A surface that mixes exposed hydrophobic side chains with charged loops and open backbone poses a chemical problem: a binder must cover the nonpolar groups without stranding the polar ones. The site on the flagellar assembly factor FliW from Paenibacillaceae is such a surface, and the binder here is a nanobody. All structures are models, and all effects on binding are estimates that await experiment.

Target sequence: MWIETAVLGRIEIAPEQVYLFPKGLPGFEEELRFAILPVEDTGFCYLQSLANAELAFVLINPFSIVPEYEFRLSEEDQLELGIEDQVIVYSIVTLREPFKRSTLNLLAPIVLSPATGSGRQVVLHHNDYGARHPLAAAGEGA

Starting nanobody, numbered sequentially along the chain: QVQLQESGGGLVQAGGSLRLSCAASGSISGINSPGWYRQAPGKQREFVAISIGGFTSYAGSVKGRFTISRDNAKNTVYLQMNSLEPEDTAVYYCNVLVRVIAYWGQGTQVTVSA

The two are predicted to dock like this:
Amino acid sequence: MWIETAVLGRIEIAPEQVYLFPKGLPGFEEELRFAILPVEDTGFCYLQSLANAELAFVLINPFSIVPEYEFRLSEEDQLELGIEDQVIVYSIVTLREPFKRSTLNLLAPIVLSPATGSGRQVVLHHNDYGARHPLAAAGEGA
Amino acid sequence: QVQLQESGGGLVQAGGSLRLSCAASGSISGINSPGWYRQAPGKQREFVAISIGGFTSYAGSVKGRFTISRDNAKNTVYLQMNSLEPEDTAVYYCNVLVRVIAYWGQGTQVTVSA
């Protein structure tokens, strides 16, 4: 399928790259459909709105930055996502200049269920993870 | 609001080089995730290059010939284009992603003569 993106232009994507966010994202509750767009050779991807070509979030695999990162999904989150056996986890990145000021949101990961094509931003509780974890603490090349 | 202005386009012979500039101004603390795109007459806008977190990605057709870079002190992004071919003829646009919103420049024409 073809989608319009401001950051990558008009691109063809596979249907499996599209995820339904039934409640959108906090602050963007009306954005219900997003595509996952890997950026080759960077280790980042975009969470691209299908309805708004100008709206995209930068994502990174949080385990590549914090290998000990862990959390439990609530029963409500598991049911809403329709989780069967696997999930994909991303953290939203806030890029800054210089890059060492960049952060990732470990407090509220993006959780995707490939089996159902569903996603949700989940706010974690009862842990010490922050919403502005330093990205450069894991190294310049991450 | 963020405003982008491309410059450095023009006419060049095949095999030549050009360096495009994209100056950013407005309400930004720096350039985040800058990219270059191009649109040839009668074609869709296509990806050329992006820089994200200090890493770069290029379209296959320009890899090895084009280089994206930036000067953070000047809030300026560059595209160095070497070994230009007639197929590189297009209007070149820069964009940046600030937080979650992308902003575009007006474009600069590059024409490569055979």

Each mutant is built on and compared with the reference, the best design so far.

The substitutions F55D, N95W and V100A leave the nanobody a stronger predicted binder, and this mutant becomes the reference. In CDR3, Trp95 trades a hydrogen bond to the backbone of target Ala6 for packing on Val7, while framework Arg45 newly reaches target Thr5 and Gly9. Ala100 gives up target Phe28 and Leu55 but retains Phe57 and the backbone pairing with Ala56. In CDR2, Asp55 leaves target Phe44 and bonds to the backbone of Gly43. Their individual contributions cannot be separated.

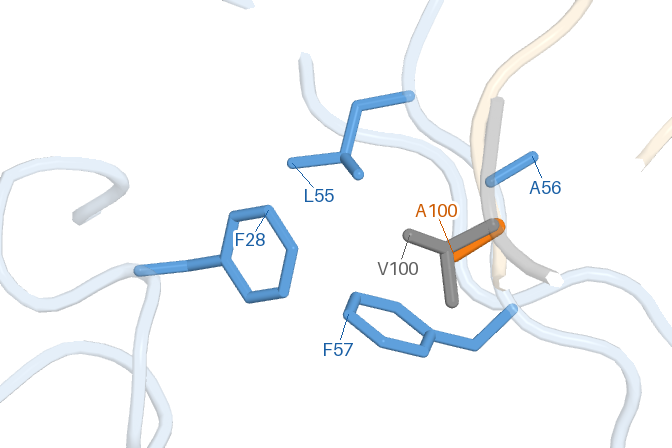
V100A beside target Phe28, Leu55, Ala56 and Phe57, with the old side chain gray, the new one orange and target residues blue. Here and below, any dashes link polar atoms that lie close in one sampled model; some don't hold up in repeat predictions, and the text doesn't count them.

Following S29N, D55S and L97K, the nanobody is expected to bind far less tightly, and the reference stands. No reliable pose emerges, so the new contacts are unknown. Binder Leu97 rests on target Tyr46 and Ala56 in the reference, and a charged lysine is plausibly ill suited to that nonpolar setting.

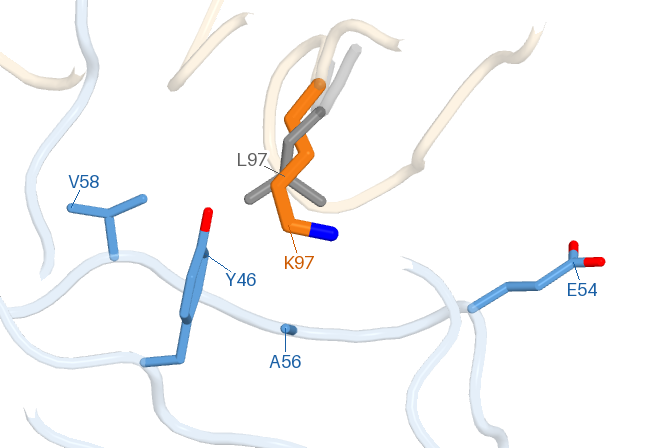
L97K with target Tyr46, Glu54, Ala56 and Val58.

Computationally, the mutant carrying G54L and I101R binds far more favorably, and it replaces the reference. Gly54 in CDR2 has no steady partner, whereas leucine lies against target Phe99. Arg101 in CDR3 packs on target Leu55, which isoleucine only grazes. Binder Ile52 also exchanges target Val39 for Thr42 and Val58, and Trp95 bonds to the backbone of target Val7. Greater burial of hydrophobic surface is a likely contributor.

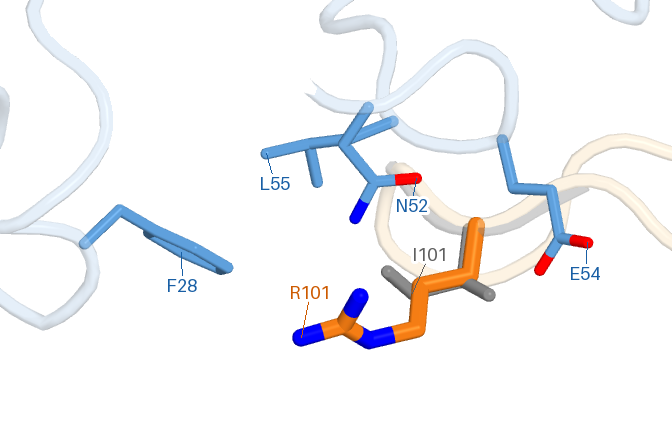
I101R with target Phe28, Asn52, Glu54 and Leu55.

Versus the reference, the I31V and P34T mutant is probably the stronger binder, and it is carried forward. Neither CDR1 position contacts the target appreciably before or after. Between them, however, Asn32 gains packing on target Val58 and Ser33 a hydrogen bond to target Tyr46, although binder Asp55 and Arg101 lose their contacts with Gly43 and Leu55. The benefit may be indirect, arising from a reseated loop.

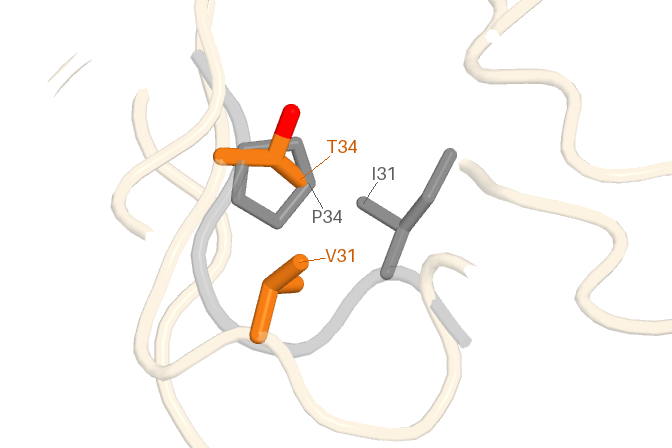
I31V and P34T, with the old binder laid onto the new pose and no target residue close enough to draw.

Applied to the reference, G53Y and S57A disfavor predicted binding and are set aside. Tyr53 in CDR2 reaches target Phe44, Leu95, Phe99, Ser102 and Leu135, where glycine makes only glancing contact. Yet Ala57 lacks the hydroxyl with which serine bonds to the backbone of target Glu40, and binder Ile52 slips off Thr42 and Val58. The added packing may not repay these losses.

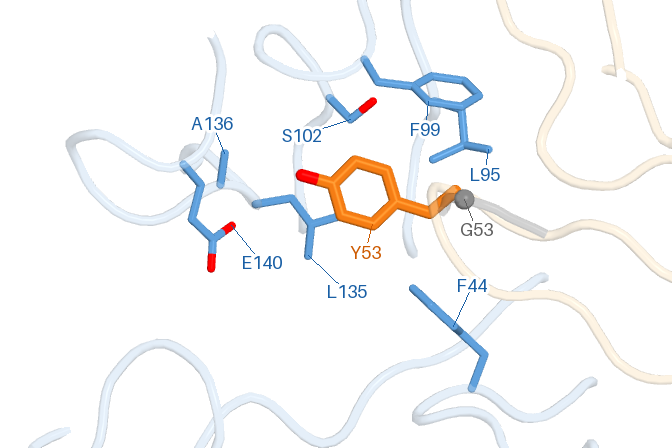
G53Y with target Phe44, Leu95, Phe99, Ser102 and Leu135.

The mutant with S33I and L54P is a far weaker predicted hit, and the reference is retained. Ile33 packs on target Val58 and Leu95 but cannot keep serine's hydrogen bond to Tyr46. Pro54 still meets target Phe99, though its ring restricts the CDR2 backbone. Either the lost bond or that constraint could be responsible.

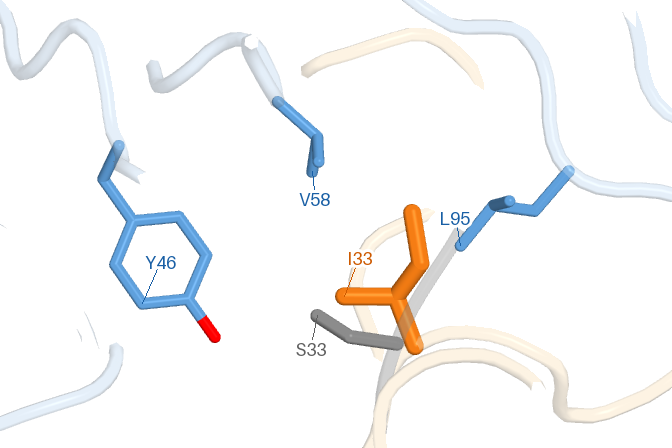
S33I with target Tyr46, Val58 and Leu95.

S29G and I52L leave the nanobody about equally good in the model, so the reference is unchanged. Residue 29 bonds to target Glu97 backbone to backbone, which glycine can also do. Leu52 keeps target Phe44, Tyr46 and Val58, exchanging Thr42 for Val39 and Leu95. This hydrophobic patch appears to accept either isomer.

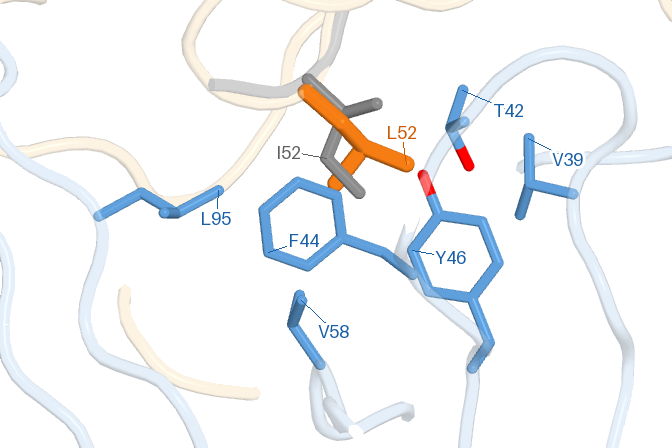
I52L with target Val39, Thr42, Phe44, Tyr46, Val58 and Leu95.

Following S29A, G30E, D55G and R99G, the nanobody is predicted to bind more tightly, giving a new reference. Glu30 in CDR1 preserves glycine's backbone bond to target Arg96, packs against that residue and forms salt bridges with target Arg96 and Arg101. Ala29 adds packing on target Glu97. Gly55 largely relinquishes target Thr42, and binder position 99 remains marginal. Charge complementarity is the most evident explanation, although Glu30 is not tested alone.

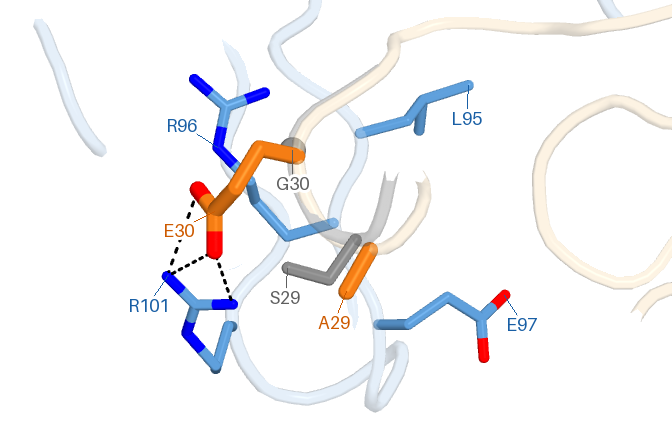
G30E and S29A with target Leu95, Arg96, Glu97 and Arg101.

Computationally, the mutant carrying L97V and A100Y binds far less favorably and is discarded. The shorter Val97 no longer reaches target Tyr46. Tyr100 keeps the contacts with target Ala56 and Phe57 and adds Phe28 and Leu55, but CDR1 loses contacts with target Val58, Arg96 and Glu97. A gap at one position and extra bulk at the other may together shift the nanobody.

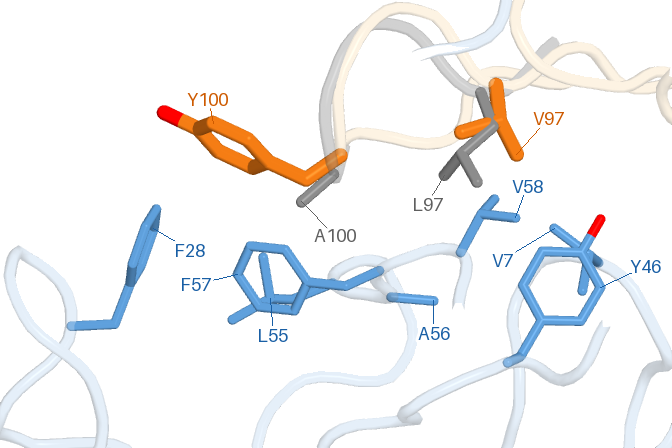
A100Y and L97V with target Val7, Phe28, Tyr46, Leu55, Ala56 and Phe57.

Versus the reference, the S33M and T56L mutant is probably much the weaker binder, and it is not kept. Met33 packs on target Tyr46 in place of the hydrogen bond, and binder Glu30 loses both salt bridges. Position 56 in CDR2 merely skirts target Glu40, Asp41 and Thr42 with either side chain. As with isoleucine, a larger nonpolar residue at 33 seems a poor replacement for serine.

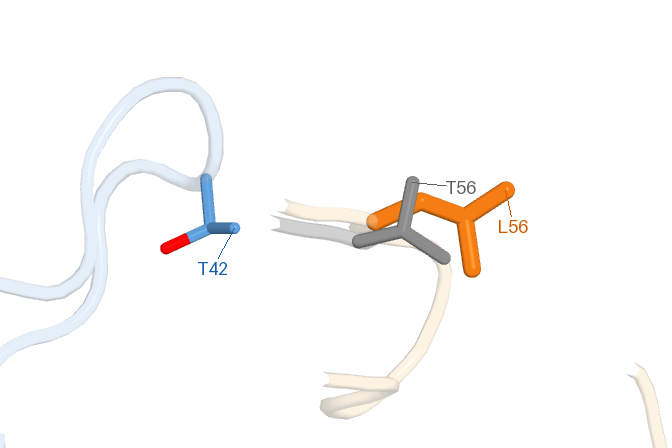
T56L with target Thr42.

Applied to the reference, I52L and W95I are predicted to disfavor binding and are not adopted. Leu52 retains all the partners of isoleucine and adds target Val39. Ile95 packs on target Ala6 and Val7 but lacks the indole NH that can bond to the Val7 backbone. Since I52L is tolerated alongside S29G, the loss of tryptophan is the likelier cause.

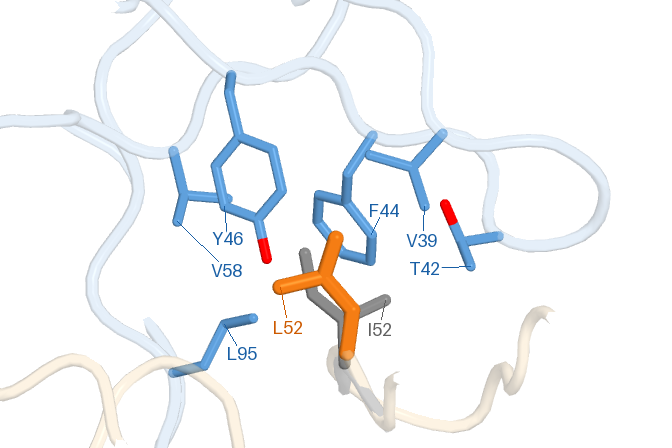
I52L with target Val39, Thr42, Phe44, Tyr46, Val58 and Leu95.

The mutant with A29S and W95N is a weaker computed hit, leaving the reference in place. Ser29 keeps both interactions with target Glu97, but Asn95, unlike tryptophan, scarcely meets target Val7. Framework Tyr37 takes up Val7 and Leu8, while Arg45 loses target Glu4, Thr5 and Gly9. Tryptophan may therefore also help to position the neighboring framework.

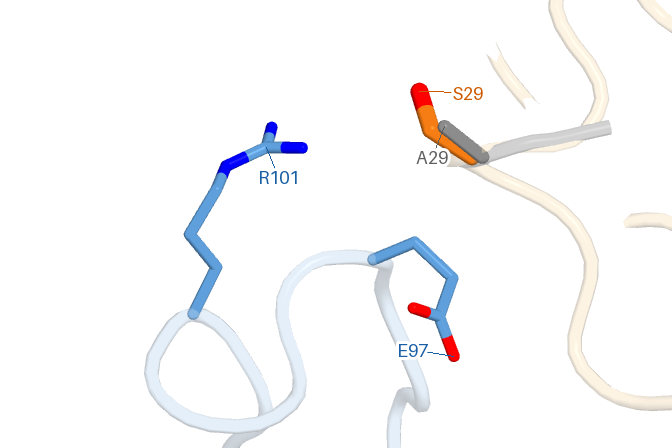
A29S with target Glu97 and Arg101.

L54I and T56H leave predicted binding about the same, and the reference stays. Ile54 covers target Phe99 as leucine does, and His56, like threonine, remains at the fringe of target Glu40, Asp41 and Thr42. Preserving the hydrophobic contact appears sufficient.

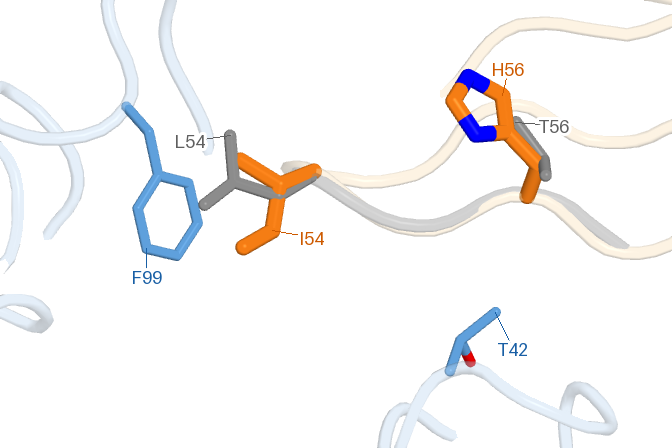
T56H and L54I with target Thr42 and Phe99.

Following G53D and S57T, the nanobody is expected to bind far less tightly, and the mutant is dropped. Thr57 preserves the bond to the backbone of target Glu40 and adds packing there. Asp53, however, places a carboxylate against target Phe44, Leu95 and Phe99, while binder Ile52 loses Leu95 and the CDR1 contacts thin. Desolvating a charge among nonpolar groups is probably costly.

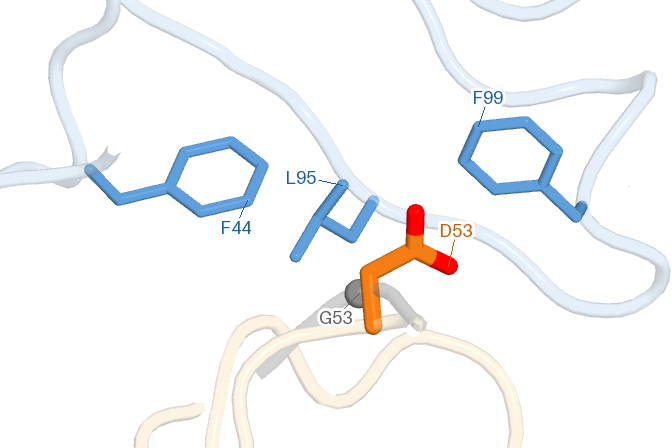
G53D with target Phe44, Leu95 and Phe99.

Computationally, the mutant carrying I50H, I52T and S57E binds far less favorably and is rejected. It yields no dependable pose. In the reference, the two CDR2 isoleucines together cover target Val39, Thr42, Phe44, Tyr46, Val58 and Leu95. More polar replacements presumably weaken this core, and Glu57 may be repelled by target Glu40 and Asp41.

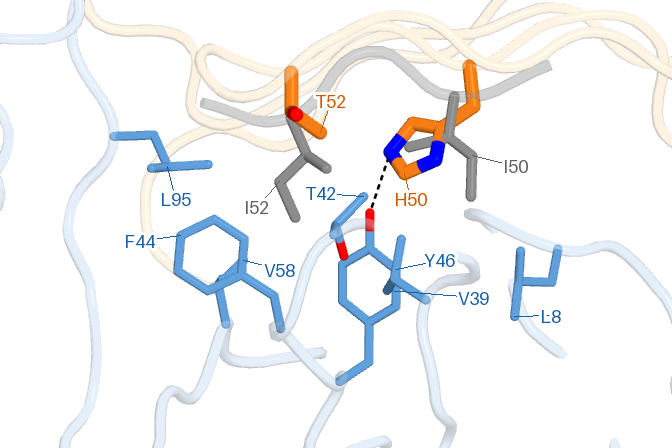
I52T and I50H with target Leu8, Val39, Thr42, Phe44, Tyr46, Val58 and Leu95.

The best design overall is the reference established by S29A, G30E, D55G and R99G, which also retains I31V, P34T, G54L, N95W, V100A and I101R. It is predicted to bind far better than the starting nanobody, through a confidently modeled interface.

Final sequence: QVQLQESGGGLVQAGGSLRLSCAASGSIAEVNSTGWYRQAPGKQREFVAISIGLGTSYAGSVKGRFTISRDNAKNTVYLQMNSLEPEDTAVYYCWVLVGARAYWGQGTQVTVSA

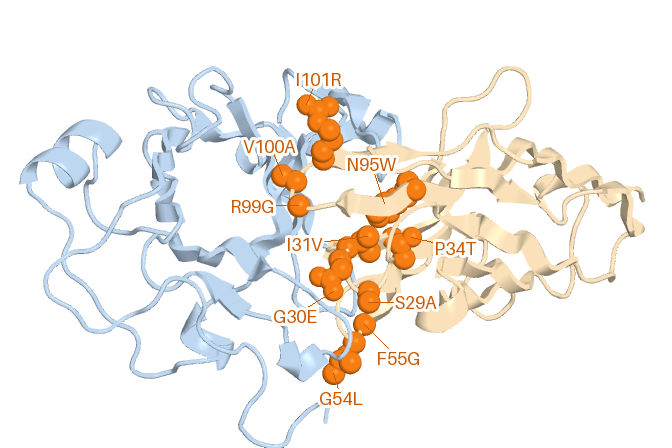
The final complex, with the target pale blue, the binder pale orange and side chains that differ from the start shown as orange spheres.

The predictions favor an aliphatic core on this target: binder Ile50, isoleucine or leucine at 52, and Leu97 around target Tyr46, with leucine or isoleucine at 54 against target Phe99. They favor tryptophan at 95 beside target Val7, and small hydroxyl side chains at 33 and 57 for target Tyr46 and the Glu40 backbone. At the rim, binder Glu30 complements target Arg96 and Arg101, while binder Arg45, Lys63 and Arg101 pair with target Glu4, Asp41 and Glu54, respectively. Binder residues 29, 100 and 102 supply backbone hydrogen bonds to target Glu97, Ala56 and Glu54.

Although every substitution is tested in combination, the models argue against charge or polarity in the hydrophobic core, shortening Leu97, replacing Gly53, proline at 54, and bulky residues at 33 or 100. Additional contacts appear worthwhile only when the existing packing and hydrogen bonds largely survive them.